Scientist: A histidine sits on the helix beside an exposed strand in the biopolymer transporter ExbD, from an Acidobacteriota bacterium. That is the site for this 71-residue minibinder.

The target sequence is: MRNRQQSQQSRTIVIQIVWTTNGQPPALKINQENVRWEDLETRLAEIYLKRAEKVAFVRGDADVDFQYVADVIDVAHHAGVERIGLLTEQPESGGE

The binder starts as: QSFFDEFKNLKKKYKNFIFIPEEDPEKLEGIFTLLRIARVPKGKRIYKILVFEDEDGEIYIVAVPEKKRNQ

Predicted complex (target, then binder):
Amino acid sequence: MRNRQQSQQSRTIVIQIVWTTNGQPPALKINQENVRWEDLETRLAEIYLKRAEKVAFVRGDADVDFQYVADVIDVAHHAGVERIGLLTEQPESGGE
Amino acid sequence: QSFFDEFKNLKKKYKNFIFIPEEDPEKLEGIFTLLRIARVPKGKRIYKILVFEDEDGEIYIVAVPEKKRNQ
Repeated sequence: MRNRQQSQQSRTIVIQIVWTTNGQPPALKINQENVRWEDLETRLAEIYLKRAEKVAFVRGDADVDFQYVADVIDVAHHAGVERIGLLTEQPESGGE
Repeated sequence: QSFFDEFKNLKKKYKNFIFIPEEDPEKLEGIFTLLRIARVPKGKRIYKILVFEDEDGEIYIVAVPEKKRNQ
């Protein structure tokens, strides 16, 4: 018996904080889809309205100031996220 | 409510925790439950205080300025 319902709404949400250049805020992606800072809360709220698991992962590039990570976490919390996986940009394979 | 008052309440609620100041945030990685996020004044700055619990039950409190560069 096959479980057809697996994973369609259980895809892991990863918010990427992508370094751009000095003096500019980083770019954001939700599961590889670009999103603007001003749209982040609305987009996450729509996602988490439909999910039982309120979990997101956040990955920031090595040069991204942590205040941006904290801002993303803050926005995610307002959007209904309850648990956060913080992913390091320093992976064993050289992080690029 | 001030930064001092919020931190005092956190110390009363969580007997053991790891405080991570803004200058050393890179040590925070893993999977965390968000217990609390507060914005509190400290002097002329607004700080975000984030309280996390990891999977082993360890409490982390992170404080970062909200207006790092006078947005």

How do they meet?

Colleague: All structures and binding effects here are computed predictions, not measurements. The binder's Gly30, Phe32 and Leu34 form backbone hydrogen bonds with the target's Leu86, Ile84 and Glu82, while other binder residues rest against the target helix running from Phe66 to His77.

Scientist: What happens with p.Glu29Phe + p.Leu50Gln, in a binder loop and its third strand?

Colleague: That candidate is predicted to destabilize the complex greatly. Glu29 lay against target Thr88, and Leu50 against target Ala70 and Ile73; now no reliable binding arrangement emerges. Polar glutamine may suit that nonpolar patch poorly, but this pair alone cannot assign blame. The starting design remains the current lead.

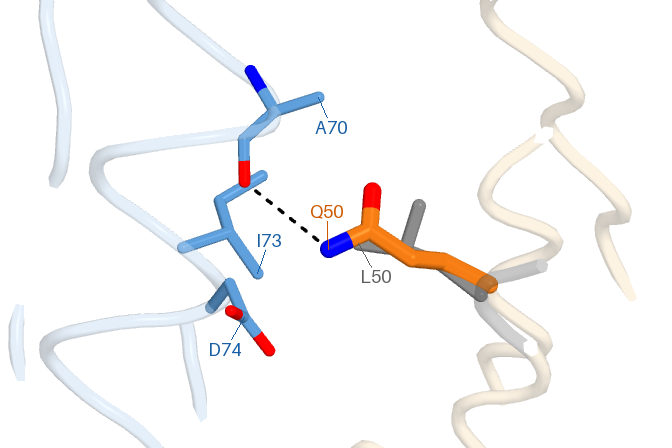
The p.Leu50Gln replacement, old side chain gray and new orange, with target Ala70, Ile73 and Asp74 in blue. Each close-up shows one of several predicted models, with close polar atoms joined by dashes; a bond that most other predictions lack is treated as absent in the text.

Scientist: And p.Lys48Arg, also on the third strand?

Colleague: Predicted stability is about the same, so lysine stays. Both positive side chains form salt bridges with target Asp71 and Asp74. Arginine adds a hydrogen bond to the backbone of target Ala70, but binder Leu50 loses target Ile73, so gains and losses may cancel.

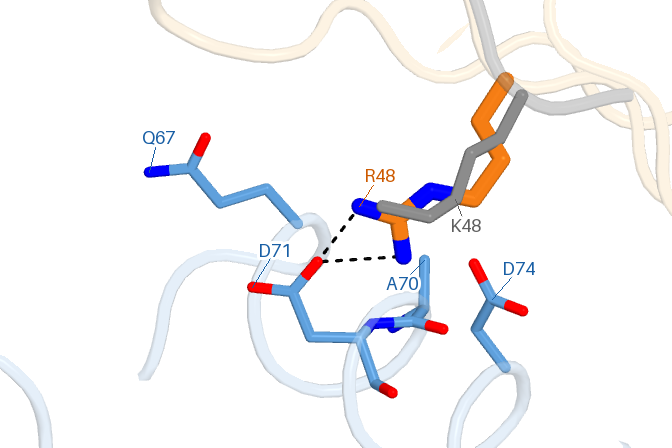
The p.Lys48Arg replacement with target Gln67, Ala70, Asp71 and Asp74.

Scientist: What about p.Gly30Tyr, in the loop before the second strand?

Colleague: It is predicted to destabilize the complex severely, and is dropped. Glycine paired its backbone with target Leu86, whereas the tyrosine candidate cannot be placed with confidence. Perhaps that pairing needs glycine's small size or flexibility.

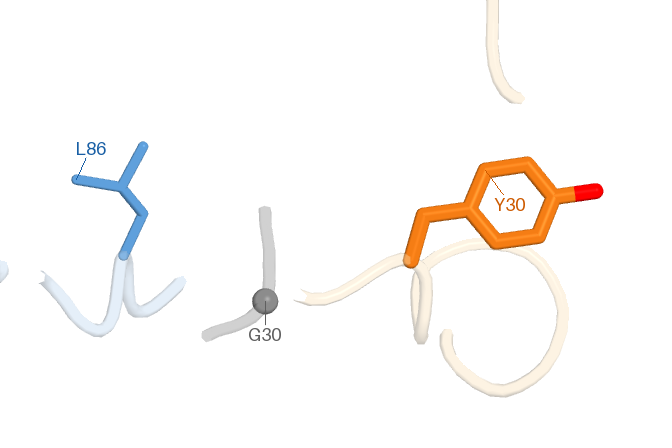
The p.Gly30Tyr candidate laid onto the earlier design's pose, with target Leu86.

Scientist: How does p.Leu34Ile fare, on the second strand?

Colleague: This one is predicted to stabilize the complex and becomes the current lead. Isoleucine keeps leucine's contacts with target Ile73, His77 and Ile84 and its backbone bond to Glu82, and now also packs against Glu82. Branching near the backbone favors strands, which may help here.

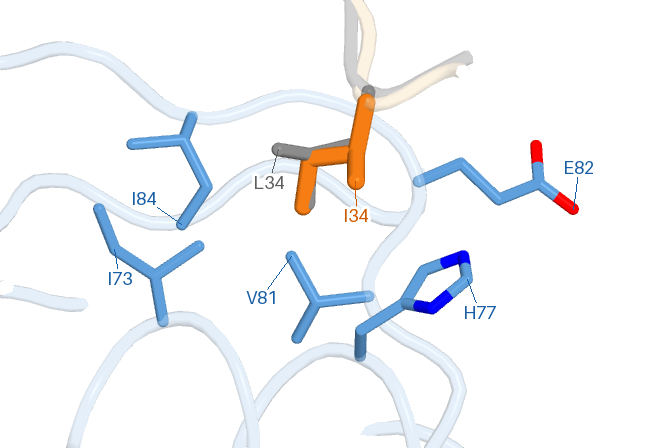
The p.Leu34Ile replacement with target Ile73, His77, Val81, Glu82 and Ile84.

Scientist: And p.Ile34Tyr at that same position?

Colleague: Strong destabilization is predicted, so isoleucine stays. Its fit between the target's helix and strand gives way to an uncertain placement of the whole binder. Tyrosine's ring is probably too large for that space.

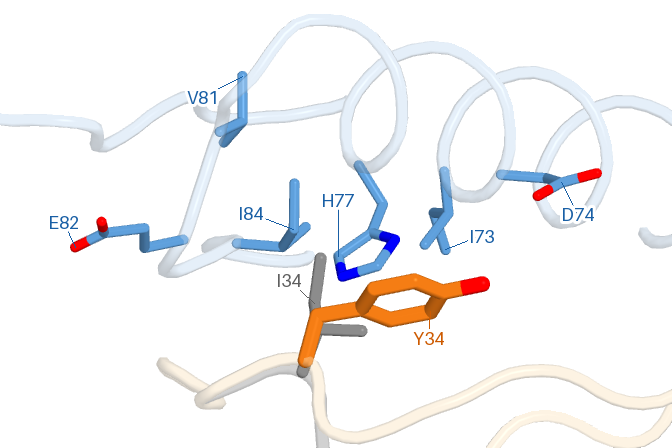
The p.Ile34Tyr replacement with target Ile73, Asp74, His77, Val81, Glu82 and Ile84.

Scientist: What does p.Glu29Phe do alone?

Colleague: It leaves predicted stability essentially unchanged and is not kept. Either side chain lies against target Thr88. This suggests that p.Leu50Gln was the damaging half of the earlier pair, although the background now differs at binder position 34.

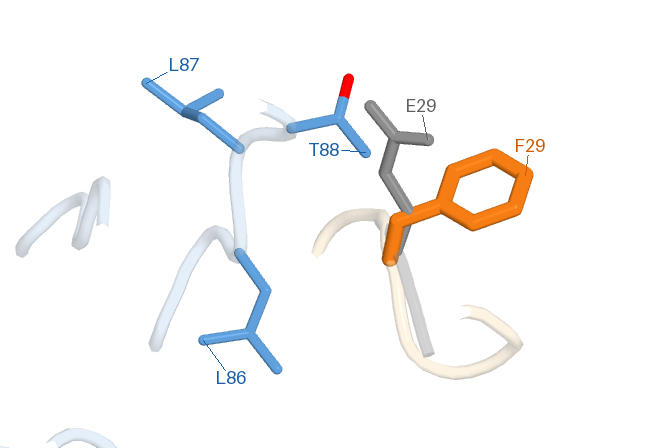
The p.Glu29Phe replacement with target Leu86, Leu87 and Thr88.

Scientist: What of p.Phe52Leu, on the third strand?

Colleague: Leucine is predicted to stabilize the complex, and joins Ile34 in the current lead. Phenylalanine touched target Ile73, while leucine has no persistent target partner, so the contacts don't explain the gain. A smaller hydrophobic residue might let its neighbors settle better.

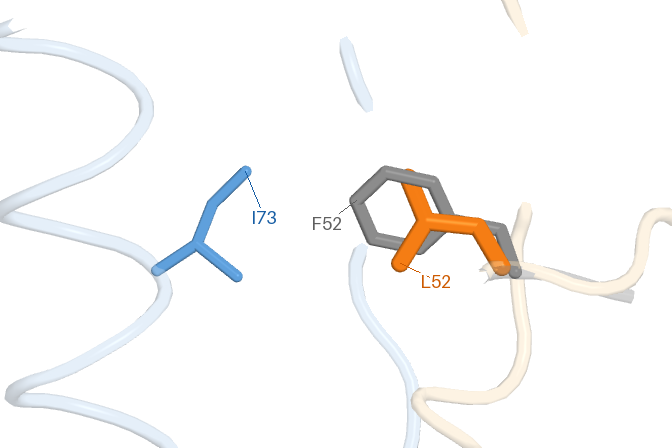
The p.Phe52Leu replacement with target Ile73.

Scientist: And p.Pro65Phe, on the fourth strand?

Colleague: That is predicted to destabilize the complex, so proline stays. Both residues only graze target Gln67. The contacts offer no explanation, though proline's restraint on the backbone may matter.

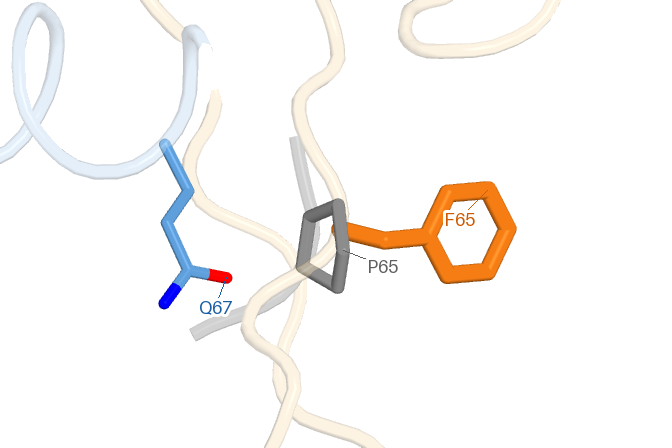
The p.Pro65Phe replacement with target Gln67.

Scientist: Back on the second strand, what follows from p.Ile31Ala?

Colleague: The prediction is a destabilized complex, and the current lead stands. Isoleucine rested on target Phe57; alanine loses that contact and merely brushes target Ile84 and Gly85. A methyl group seems too short to reach the ring.

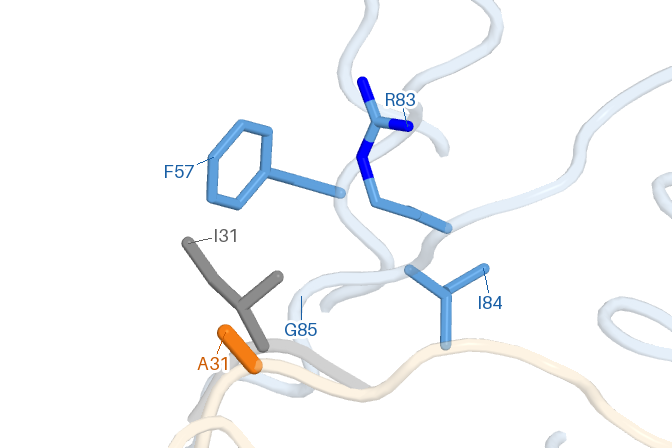
The p.Ile31Ala replacement with target Phe57, Arg83, Ile84 and Gly85.

Scientist: And p.Ile31Asn?

Colleague: Asparagine is also predicted to destabilize the complex. It only skims target Phe57, Ile84 and Gly85, despite being nearer isoleucine's size. Together, these candidates suggest that the position needs both reach and nonpolar character, so Ile31 remains.

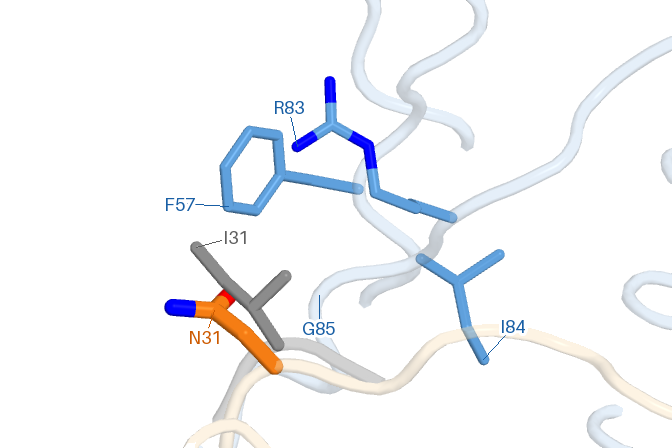
The p.Ile31Asn replacement with target Phe57, Arg83, Ile84 and Gly85.

Scientist: How about p.Leu28Trp, in the loop after the second helix?

Colleague: It is predicted to destabilize the complex sharply, and is discarded. Leucine sat against target Leu86; tryptophan keeps that contact and reaches target Phe66 too. The extra contact doesn't account for the loss, but accommodating so large a ring may strain the loop.

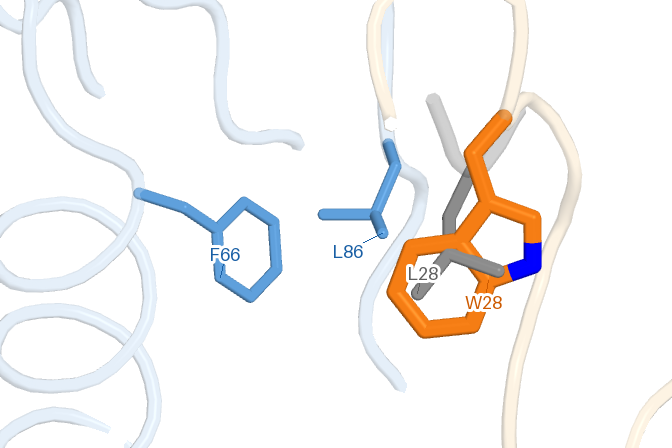
The p.Leu28Trp replacement with target Phe66 and Leu86.

Scientist: What comes of p.Ile34Asn?

Colleague: A large destabilization is predicted, and Ile34 is retained. Asparagine gives up the packing against target Ile73, His77 and Ile84 and the backbone bond to Glu82, which it scarcely reaches. Binder Leu35 picks up target His77, apparently without compensating. With tyrosine also disfavored, this pocket seems to prefer a medium-sized aliphatic residue.

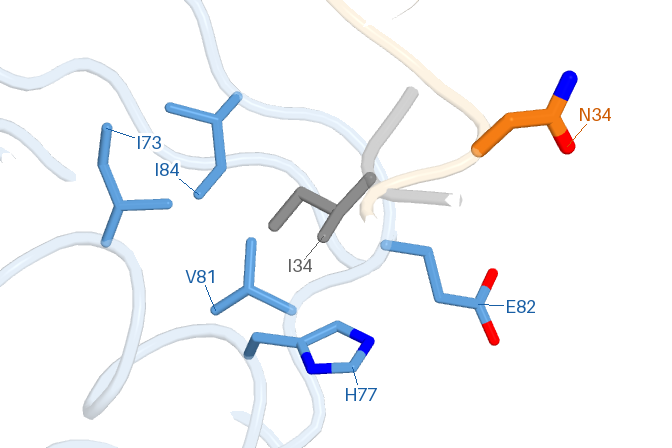
The p.Ile34Asn replacement with target Ile73, His77, Val81, Glu82 and Ile84.

Scientist: And p.Lys48Glu?

Colleague: Reversing the charge is predicted to destabilize the complex, so it is not adopted. Lysine's salt bridges to target Asp71 and Asp74 vanish, leaving a negative group near both. Since arginine was tolerated, positive charge is probably what counts.

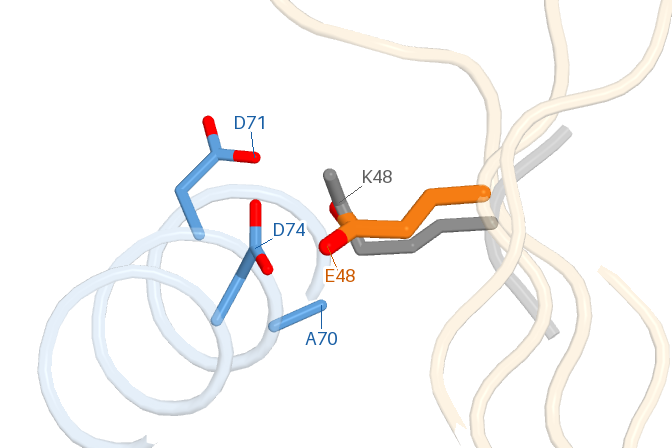
The p.Lys48Glu replacement with target Ala70, Asp71 and Asp74.

Scientist: What about p.Lys67Tyr, in the binder's tail?

Colleague: The complex is predicted to be about as stable as before, and lysine stays. It only brushed target Gln67, whereas tyrosine settles against target Tyr68. Meanwhile binder Lys48 loses target Ala70, possibly offsetting the new contact.

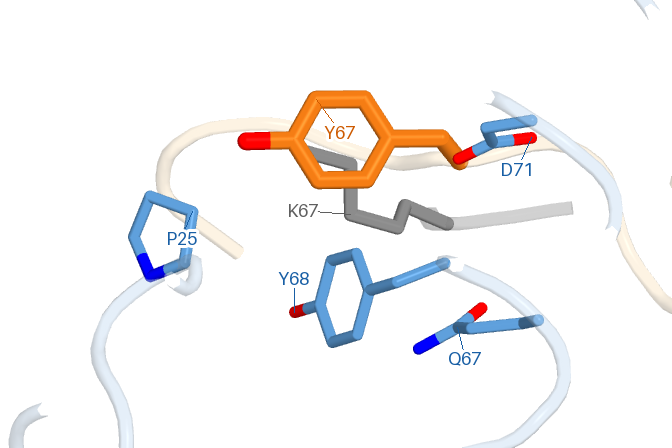
The p.Lys67Tyr replacement with target Pro25, Gln67, Tyr68 and Asp71.

Scientist: How does p.Lys27Asn + p.Leu28Glu do, where the second helix becomes a loop?

Colleague: Together they are predicted to destabilize the complex greatly, and neither is kept. Lys27 had no lasting target contact, and Asn27 just grazes target Thr88. Glu28 trades leucine's packing against target Leu86 for glancing contact with Leu86 and Thr88. Losing that hydrophobic contact is a plausible cause, but either replacement could contribute.

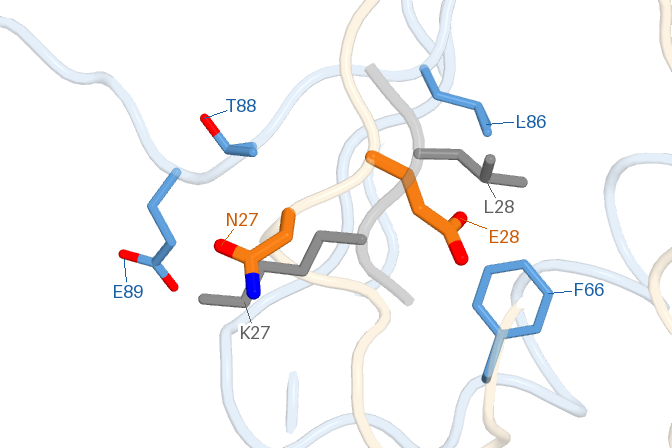
The p.Lys27Asn + p.Leu28Glu replacements with target Phe66, Leu86, Thr88 and Glu89.

Scientist: And p.Lys27His by itself?

Colleague: Histidine is predicted to destabilize the complex, leaving the current lead unchanged. Neither residue consistently meets the target, so the contacts give no reason. Lysine may simply support the binder's helix better.

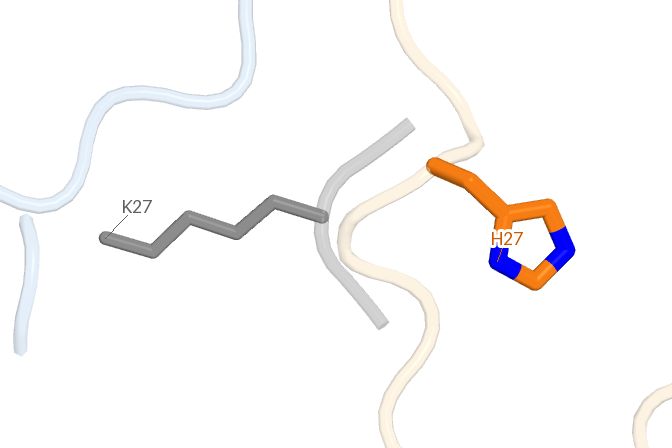
The p.Lys27His replacement, with the old binder laid onto the new pose and no target residue near enough to draw.

Scientist: What happens with p.Pro25Ala + p.Glu58Gln, in the second helix and fourth strand?

Colleague: This pair is predicted to stabilize the complex, and both enter the current lead. Binder Pro25 touched target Phe66 in the starting design but no longer did so steadily; alanine restores that contact. Position 58 has no steady target partner either way. Alanine's packing and helix preference could explain the gain, but neither replacement is assessed alone.

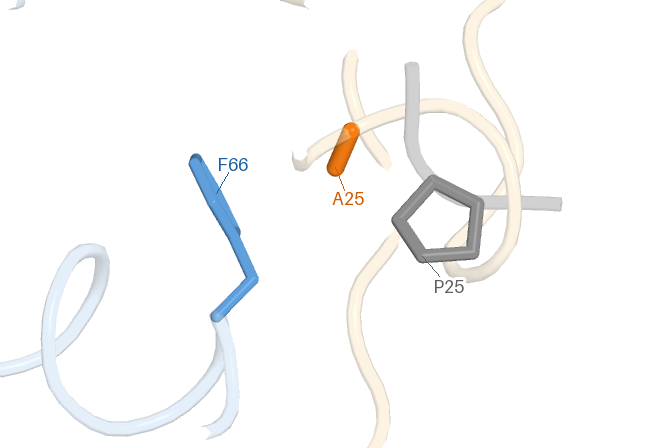
The p.Pro25Ala replacement with target Phe66.

Scientist: On this background, what does p.Pro65Phe do?

Colleague: Again it is predicted to destabilize the complex and is set aside. Contact with target Gln67 stays marginal for both residues. The repeat fits a role for proline in shaping the binder itself.

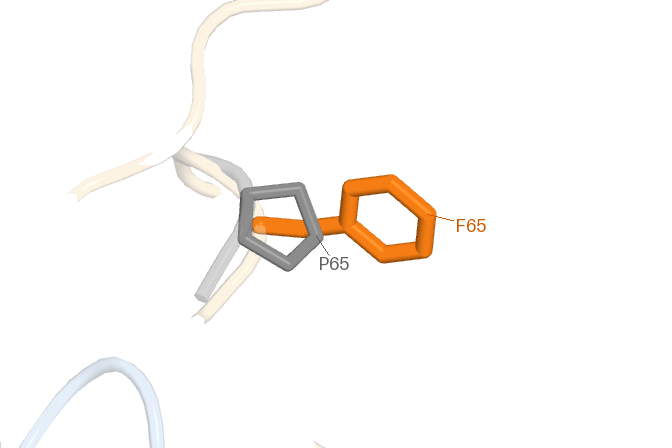
The p.Pro65Phe replacement, with no target residue near enough to draw.

Scientist: And p.Thr33Val, on the second strand?

Colleague: No appreciable change in stability is predicted, so threonine stays. These similarly shaped residues both lie against target Arg83, suggesting that threonine's hydroxyl adds little.

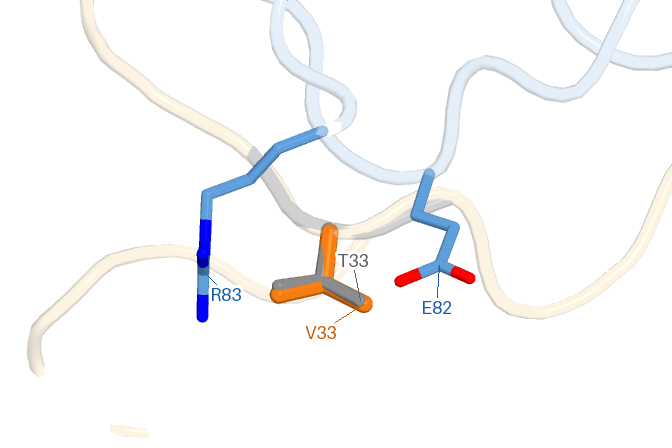
The p.Thr33Val replacement with target Glu82 and Arg83.

Scientist: Which design comes out best overall?

Colleague: The one carrying p.Pro25Ala + p.Leu34Ile + p.Phe52Leu + p.Glu58Gln. Relative to the start, that combination is predicted to stabilize the complex greatly, and its interface is modelled with confidence.

Its sequence is: QSFFDEFKNLKKKYKNFIFIPEEDAEKLEGIFTILRIARVPKGKRIYKILVLEDEDGQIYIVAVPEKKRNQ

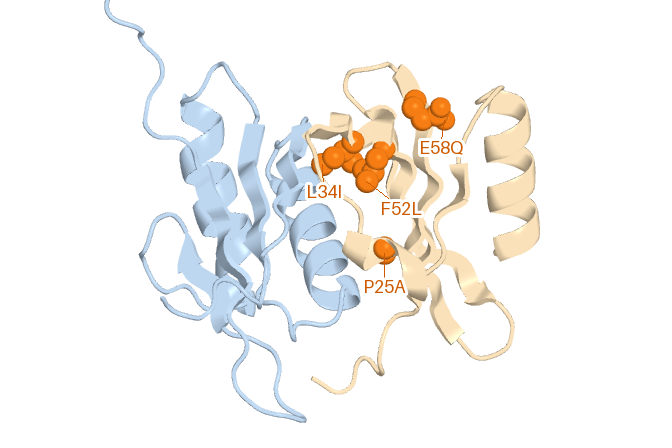
The whole final complex, target pale blue and binder pale orange, with side chains that differ from the start as orange spheres.

Scientist: So what does this target want from a binder?

Colleague: The predictions favor a backbone that pairs with the target's Leu86, Ile84 and Glu82 through binder positions 30, 32 and 34, keeping glycine at 30. Around it they favor moderately sized hydrophobic side chains: Leu28 against target Leu86, Ile31 against target Phe57, and especially Ile34 among target Ile73, His77 and Ile84.

Along the target helix, they favor a positive residue at binder position 48 facing Asp71 and Asp74, probably a nonpolar one at 50 facing Ala70, and possibly alanine at 25 facing Phe66. The binder's Leu52, Lys27 and Pro65 are preferred over the alternatives considered despite little direct contact, while positions 29, 33 and 67 show some tolerance.

They argue against large aromatic rings at binder positions 28, 30 and 34, tiny or polar residues at 31, polar ones at 34, and negative charge at 48 and perhaps 28. A side chain that fits is expected to serve better than one that merely touches more of the target.